# An antibody Fv against a putative sigma-54 modulation protein

Our target was a putative sigma-54 modulation protein from Lacibacter cauensis, or possibly one domain of it. The site was a largely helical surface, rich in charged and polar side chains.

The target sequence: MTVKIQTVRFDADAKLIEYVKQRVQKLYNFHDRITKVDVFLKLDNVVHNIKDKVAEIKVHVPKQHLFVKQTSKSFEQSFDEALDSLITQLKRKKEKQYDL

The starting Fv: VH: EVKLHQSGAELVNPGASVKISCKAPGYSLTGGNMEWVKQRPGHGLEWIGEILIGIDIENYNEKFKDKATFTADTSSNTAYMQLSSLTSDDSAVYYCAKKLVNYWGQGTTVTVSS VL: DIELTQSPSSMYASLGERVTITCKASQDIRNSVNWFQQKPGKSPKTLIYHTDSLMDGVPSRFSGSGSGQDYSLIISSLEFEDMGIYYCLQNKNTPYTFGGGTKLELK

The predicted pose of the binder on its target:
Amino acid sequence: MTVKIQTVRFDADAKLIEYVKQRVQKLYNFHDRITKVDVFLKLDNVVHNIKDKVAEIKVHVPKQHLFVKQTSKSFEQSFDEALDSLITQLKRKKEKQYDL
Amino acid sequence: EVKLHQSGAELVNPGASVKISCKAPGYSLTGGNMEWVKQRPGHGLEWIGEILIGIDIENYNEKFKDKATFTADTSSNTAYMQLSSLTSDDSAVYYCAKKLVNYWGQGTTVTVSS
Amino acid sequence: DIELTQSPSSMYASLGERVTITCKASQDIRNSVNWFQQKPGKSPKTLIYHTDSLMDGVPSRFSGSGSGQDYSLIISSLEFEDMGIYYCLQNKNTPYTFGGGTKLELK
């Protein structure tokens, strides 16, 4: 599983990058054939919005990909909420067959 | 189906060290994590920590950070836990587990003589 | 650390009875709860992961439910082979933590 983490228009500290790298590994509990994970951490450009920390996650599995986006007051919270959404989607695919 | 296979029981003196192996024949260690769990009679289960071999990260429960050391040898598909400065409180059954939700090793009993 | 309070600590139940074991977390664990069965002298066996996903080979009389801080393991109709000790585990945040266990004995 290849993990690529990109930040857009801000400098992420090492603790945030390590937080993401470690937690993304939990996806392997829900799918053994993940080939690549792209994580994008962004600041939203909406004026007067205190919930401006965006986390986007794209997960590549055979034949398809899954994508989620979450926004909150912190990158850690946004990433964790995005991860929860991905887990739900991966569980549904396992229940219905993996090749859909 | 291939399971996790742990090294055999250990009887050791106080102050010694022991190294427990956990082998996963036919199953790659580099995906996800390998975790370690302690069980003492009457004390339930305690999470010692994990090694994420594919990204070379180790997370220890604070209670065990000065007690346990995780290593792995990907060429032999084997994970290790070393326990140091053993005391009677370290007498327990130790398990390795891949993703806690999938596979558990058979356990390794460590007995520290008094 | 996230504490899990498991209830009851022990119980007696009759064959065919519906059994419910609860696990309360000290904070929201976002469905990151797993349930294990352990028989004497054996390794733990995973029954349910991520609140309600049944492991392959586990009988359908086992189910899980809950959200937030409150989770349950349910055995719809108890069978003799279901005797043992049951544990919950949260794997939302490190250190991962287990409940204290529930010993289930035949009445």

None of these binders was made or tested, so every structure and outcome was computed rather than measured. I'll mark the binder's heavy and light chains as H: and L:, leave target residues unprefixed, and number each chain sequentially.

## The heavy loops and CDR-L3

We began with H:Ile55Leu, L:Asp52Ser and L:Lys92Tyr. The isoleucine had rested against Lys21, Gln22 and Gln25, the aspartate had formed a salt bridge with Lys91, and the lysine had made backbone hydrogen bonds with Arg23 and Lys26. Given these replacements, the model expected diminished binding. No reliable pose emerged to explain why, and the starting Fv remained our working design.

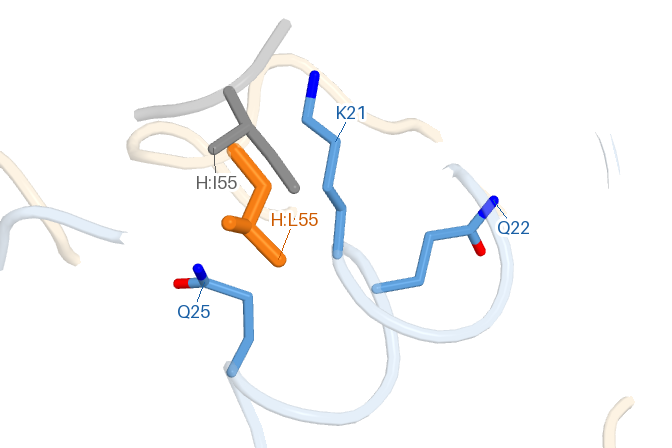
H:Ile55Leu is overlaid on the earlier pose, with the old side chain gray, the new one orange, and target residues Lys21, Gln22 and Gln25 blue. The close-ups each come from a single predicted structure, whose polar contacts are dashed; the discussion ignores those that don't recur across predictions.

The next design combined L:Lys92Tyr with H:Gly54Ser and H:Leu100Asn, at two heavy-chain positions without steady contacts. Predicted binding improved, and this became the working design. H:Ser54 grazed Gln25, H:Asn100 lay against Asn29, L:Tyr92 leaned on Arg23, and L:Tyr96 gained a hydrogen bond to Lys26. Removing a positive charge beside Arg23 may have helped, though no single replacement could take the credit.

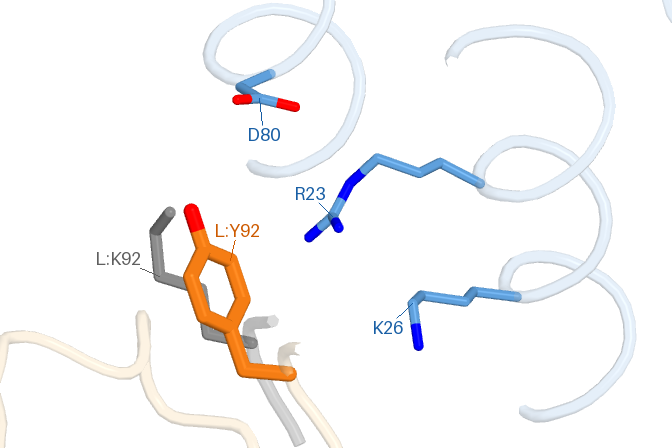
L:Lys92Tyr is shown with Arg23, Lys26 and Asp80.

## CDR-L1 and the acidic patch

Then came L:Arg30Leu, where the arginine had touched Asp80 and formed a salt bridge with Asp84. As a result, predicted affinity was gained, and we carried the leucine forward. It spanned Asp80, Glu81 and Asp84, while L:Asn31 and L:His50 gained hydrogen bonds to Asp84. H:Leu52 also reached Gln22, though L:Tyr96 lost its bond to Lys26. Leucine probably covered the carbon portions of the acidic side chains while freeing Asp84 for other partners.

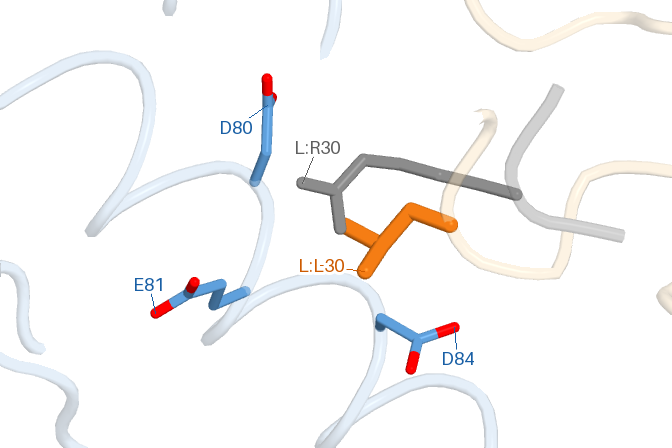
L:Arg30Leu is shown with Asp80, Glu81 and Asp84.

That leucine, lying across the patch, was next altered by L:Leu30Thr. The modelled grip was thereby greatly loosened, so leucine stayed. Threonine reached only Asp84, presumably being too short to cover the rest.

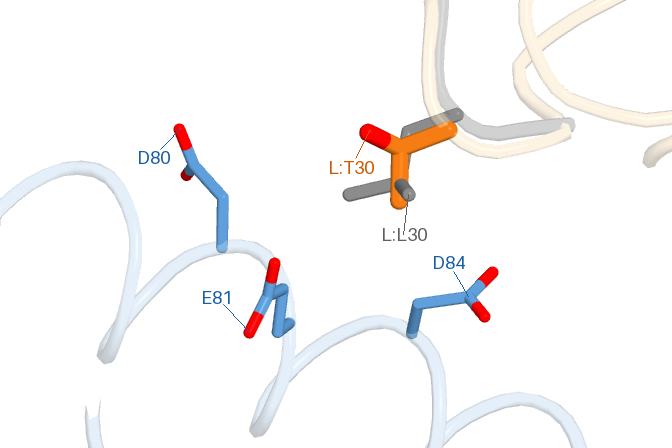
L:Leu30Thr appears beside Asp80, Glu81 and Asp84.

Another design combined L:Leu30Arg at that patch with H:Asn33Asp and H:Ile55Pro. The asparagine had brushed Gln25 and Asn29, and the isoleucine had covered Gln22 and Gln25. What this did, basically, was sharply reduce predicted binding. Arginine recovered its salt bridge, but H:Asp33 had no steady partner, H:Pro55 met only Lys21, and the hydrogen bonds from H:Ser54 to Gln25 and L:Asn31 to Asp84 disappeared. The cost may have been shared.

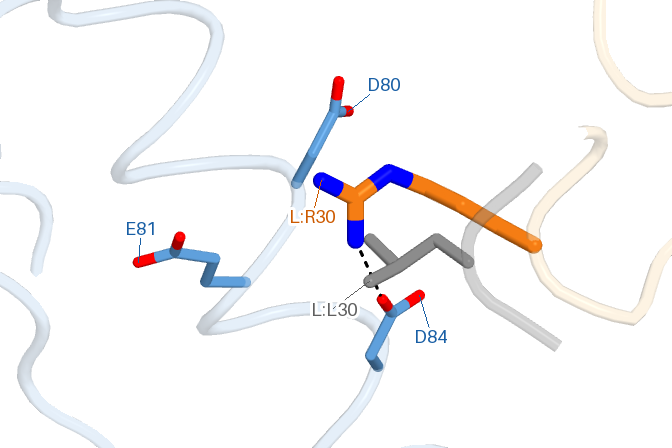
L:Leu30Arg appears beside Asp80, Glu81 and Asp84.

## Across the heavy-chain loops

H:Gly31Phe put a ring where glycine had just grazed Tyr28. Given this replacement, expected binding was about the same, and we kept glycine. The ring settled against Tyr28 while H:Leu52 left Gln22, perhaps an even trade.

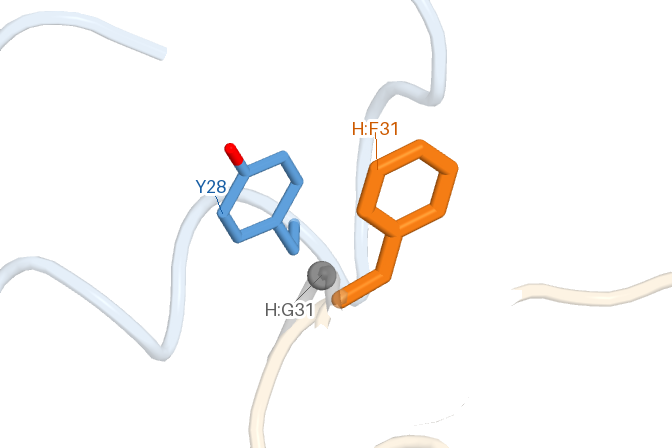
H:Gly31Phe is shown with Tyr28.

H:Leu52Asn exchanged a leucine nestled against Gln22 and Gln25. Computed binding afterward was much reduced. Asparagine only skimmed Gln25, H:Ser54 lost its hydrogen bond, and H:Ile55 left Gln22. Glutamine has a nonpolar stem beneath its polar tip, which leucine probably suited better.

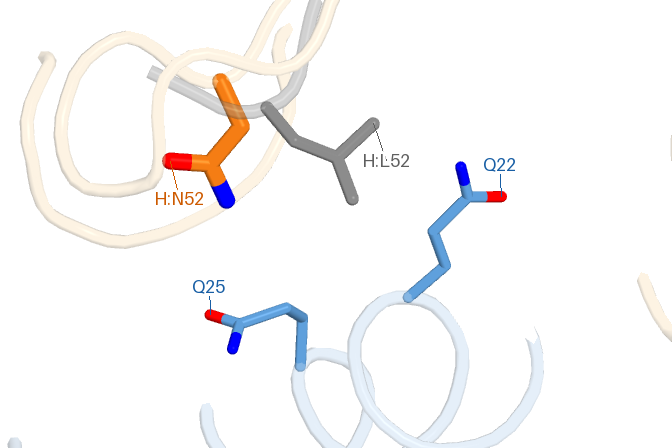
H:Leu52Asn is shown with Gln22 and Gln25.

H:Asn100Thr replaced the asparagine lying against Asn29. As a result, a great deal of predicted affinity was lost. Threonine made no lasting contact, suggesting that it lacked the amide's reach or shape.

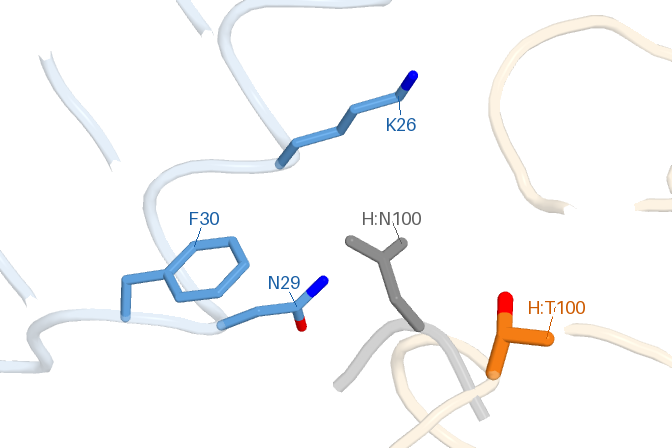
H:Asn100Thr appears with Lys26, Asn29 and Phe30.

The binder was then altered by H:Leu52Trp and H:Ile55Pro, both at contacts with Gln22 and Gln25, and by H:Asn100His, at the contact with Asn29. Its predicted grip was severely loosened. Added bulk and a constrained backbone were plausible causes, but there was no dependable pose to check.

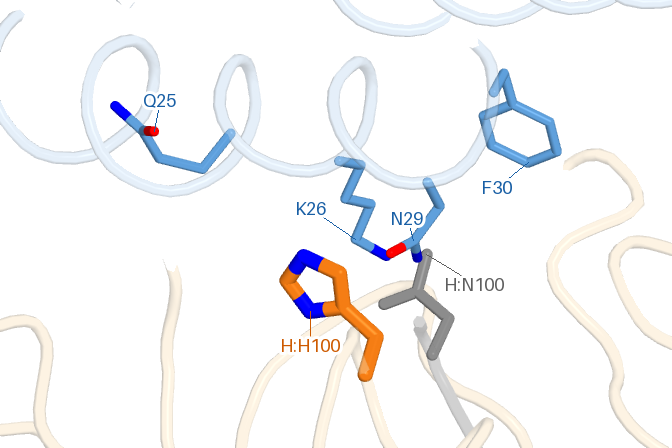
H:Asn100His appears with Gln25, Lys26, Asn29 and Phe30.

## CDR-L2 and CDR-H2

L:Asp52Ala replaced the aspartate paired with Lys91. What it did was cut predicted binding steeply. Alanine had no steady contact, and L:His50 no longer packed against Lys91. The salt bridge may therefore have both attracted that lysine and held it in position.

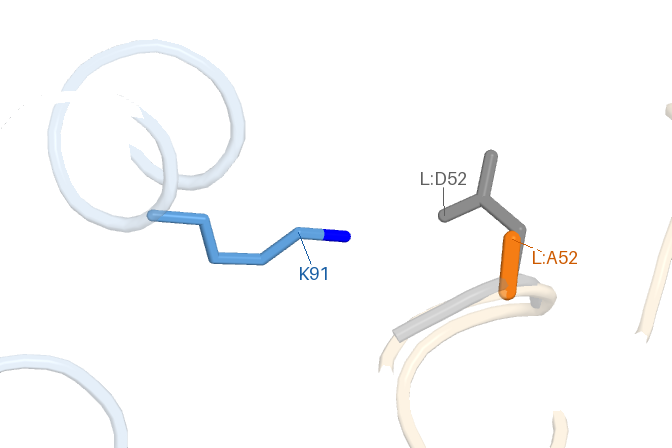
L:Asp52Ala is shown with Lys91.

H:Ile55Pro now came alone, at the isoleucine covering Gln22 and Gln25. Here the model expected diminished binding. Proline merely brushed Gln25, H:Leu52 left Gln22, and H:Ser54 lost its hydrogen bond, as though the rigid ring had reshaped the loop.

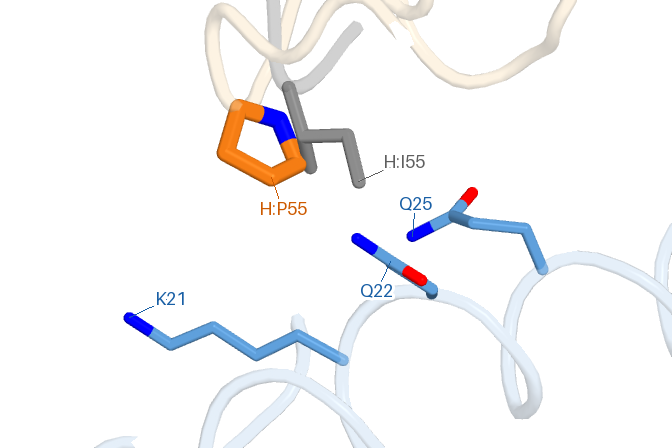
H:Ile55Pro is shown with Lys21, Gln22 and Gln25.

Next were H:Tyr27Glu, L:Leu30Lys and L:His50Pro. The tyrosine had grazed Asp32, and the leucine had covered the acidic patch. The histidine had rested against Phe30, Ile87 and Lys91, with hydrogen bonds to Asp84 and Lys91. Predicted binding afterward was greatly reduced, and the pose was uncertain. Losing so well connected a histidine probably hurt, although its effect wasn't isolated.

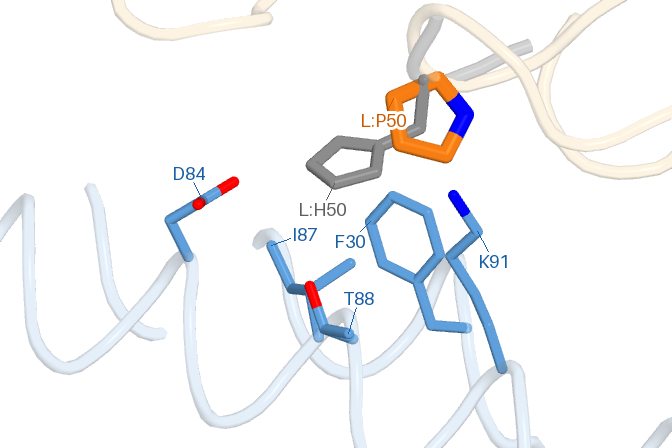
L:His50Pro is overlaid on the earlier pose with Phe30, Asp84, Ile87, Thr88 and Lys91.

## CDR-L3 and CDR-H3

H:Asn100Thr and L:Asp52Ser, at the contacts with Asn29 and Lys91, were then joined by L:Tyr92Glu. In the working design, that tyrosine lay against Asp80, hydrogen-bonded to it, and made backbone hydrogen bonds with Arg23 and Lys26. Much predicted affinity was lost as a result, and no convincing pose emerged. Glutamate might have repelled Asp80, but the threonine had already been costly alone.

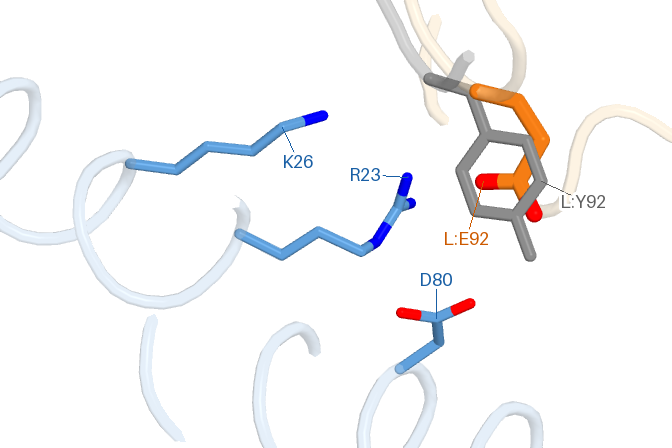
L:Tyr92Glu is overlaid on the earlier pose with Arg23, Lys26 and Asp80.

L:Tyr96Asp altered a tyrosine that only lightly touched Lys26. The modelled grip was thereby greatly loosened, and the binder couldn't be placed reliably. That faint contact didn't explain the result; perhaps the ring supported the surrounding loops.

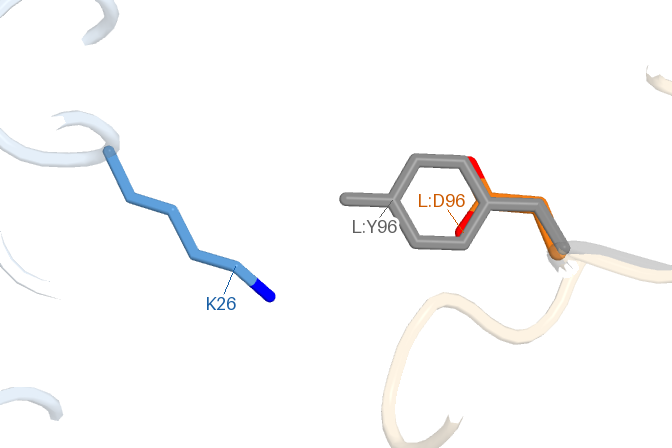
L:Tyr96Asp is overlaid on the earlier pose with Lys26.

L:Asn93Gln lengthened a residue that hydrogen-bonded to Arg23. Basically, this left predicted binding as it was, and asparagine stayed. Glutamine skimmed Tyr19 and Arg23, while Lys26 lost its backbone hydrogen bond with L:Tyr92 and gained a bond with L:Tyr96, possibly in compensation.

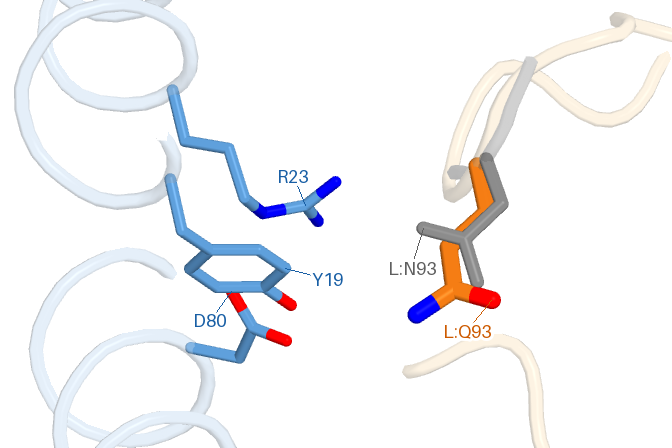
L:Asn93Gln appears with Tyr19, Arg23 and Asp80.

Then we had H:Lys99Gly, L:Asn91Ser and L:Asn93Ile. The lysine had touched Asn29 and formed a salt bridge with Asp32, L:Asn91 had a backbone hydrogen bond with Lys26, and L:Asn93 had bonded to Arg23. Given all three, expected binding was essentially unaltered, and none was kept. Those bonds vanished, but H:Glu50 gained a salt bridge with Lys26, and H:Asn33 engaged Lys26 and Asn29. This polar network seemed able to rearrange.

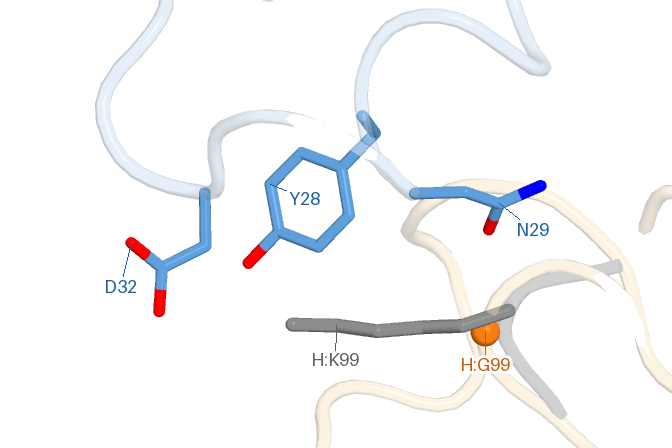
H:Lys99Gly appears with Tyr28, Asn29 and Asp32.

## The glutamines and the acidic patch

Another design combined H:Asn33Asp, H:Ile57Gly and L:Leu30Arg. The asparagine had brushed Gln25 and Asn29, the isoleucine had rested on Gln22, and the leucine had spanned the acidic patch. Predicted binding afterward was reduced. Neither new heavy-chain residue held a contact, and although arginine paired with Asp84, L:Asn31 and L:His50 lost their bonds to it. Gains elsewhere, including L:Tyr96 bonding to Lys26, apparently fell short.

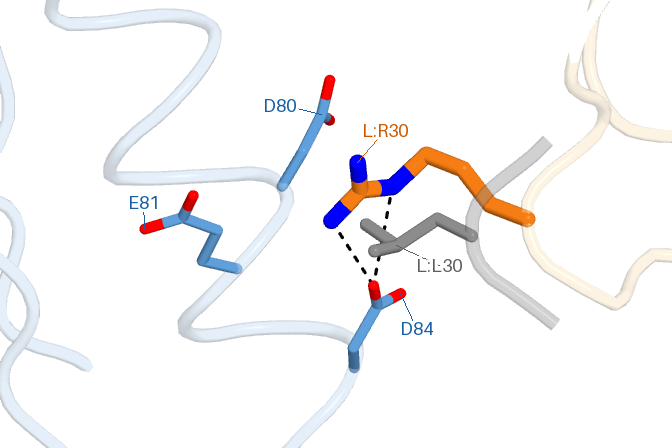
L:Leu30Arg is shown with Asp80, Glu81 and Asp84.

## The whole interface

The best design carried H:Gly54Ser, H:Leu100Asn, L:Arg30Leu and L:Lys92Tyr. Its predicted binding was far better than at the start, with moderate confidence in the interface.

Its sequence: VH: EVKLHQSGAELVNPGASVKISCKAPGYSLTGGNMEWVKQRPGHGLEWIGEILISIDIENYNEKFKDKATFTADTSSNTAYMQLSSLTSDDSAVYYCAKKNVNYWGQGTTVTVSS VL: DIELTQSPSSMYASLGERVTITCKASQDILNSVNWFQQKPGKSPKTLIYHTDSLMDGVPSRFSGSGSGQDYSLIISSLEFEDMGIYYCLQNYNTPYTFGGGTKLELK

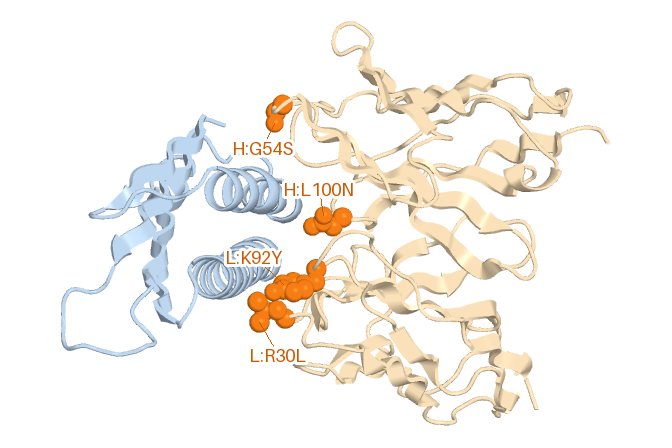
The final complex shows the target in pale blue, the binder in pale orange, and the side chains changed from the start as orange spheres.

So what did this target want? On the light chain, the predictions favored leucine at L:30 across the acidic patch, leaving Asp84 to L:Asn31 and L:His50, and an acidic side chain at L:52 for Lys91. They also favored the ring of L:Tyr96 and, on evidence from combined replacements only, those of L:His50 and L:Tyr92.

On the heavy chain, they favored aliphatic H:Leu52 and H:Ile55 against Gln22 and Gln25, accompanied by H:Ser54 and H:Ile57, and the amide of H:Asn100 against Asn29. Positions H:31, H:99, L:91 and L:93 appeared more forgiving.

The predictions argued against proline at H:55, asparagine at H:52, threonine at H:100 or L:30, alanine at L:52 and aspartate at L:96. They also cautioned against matching charges by reflex, since leucine outdid arginine even on an acidic patch.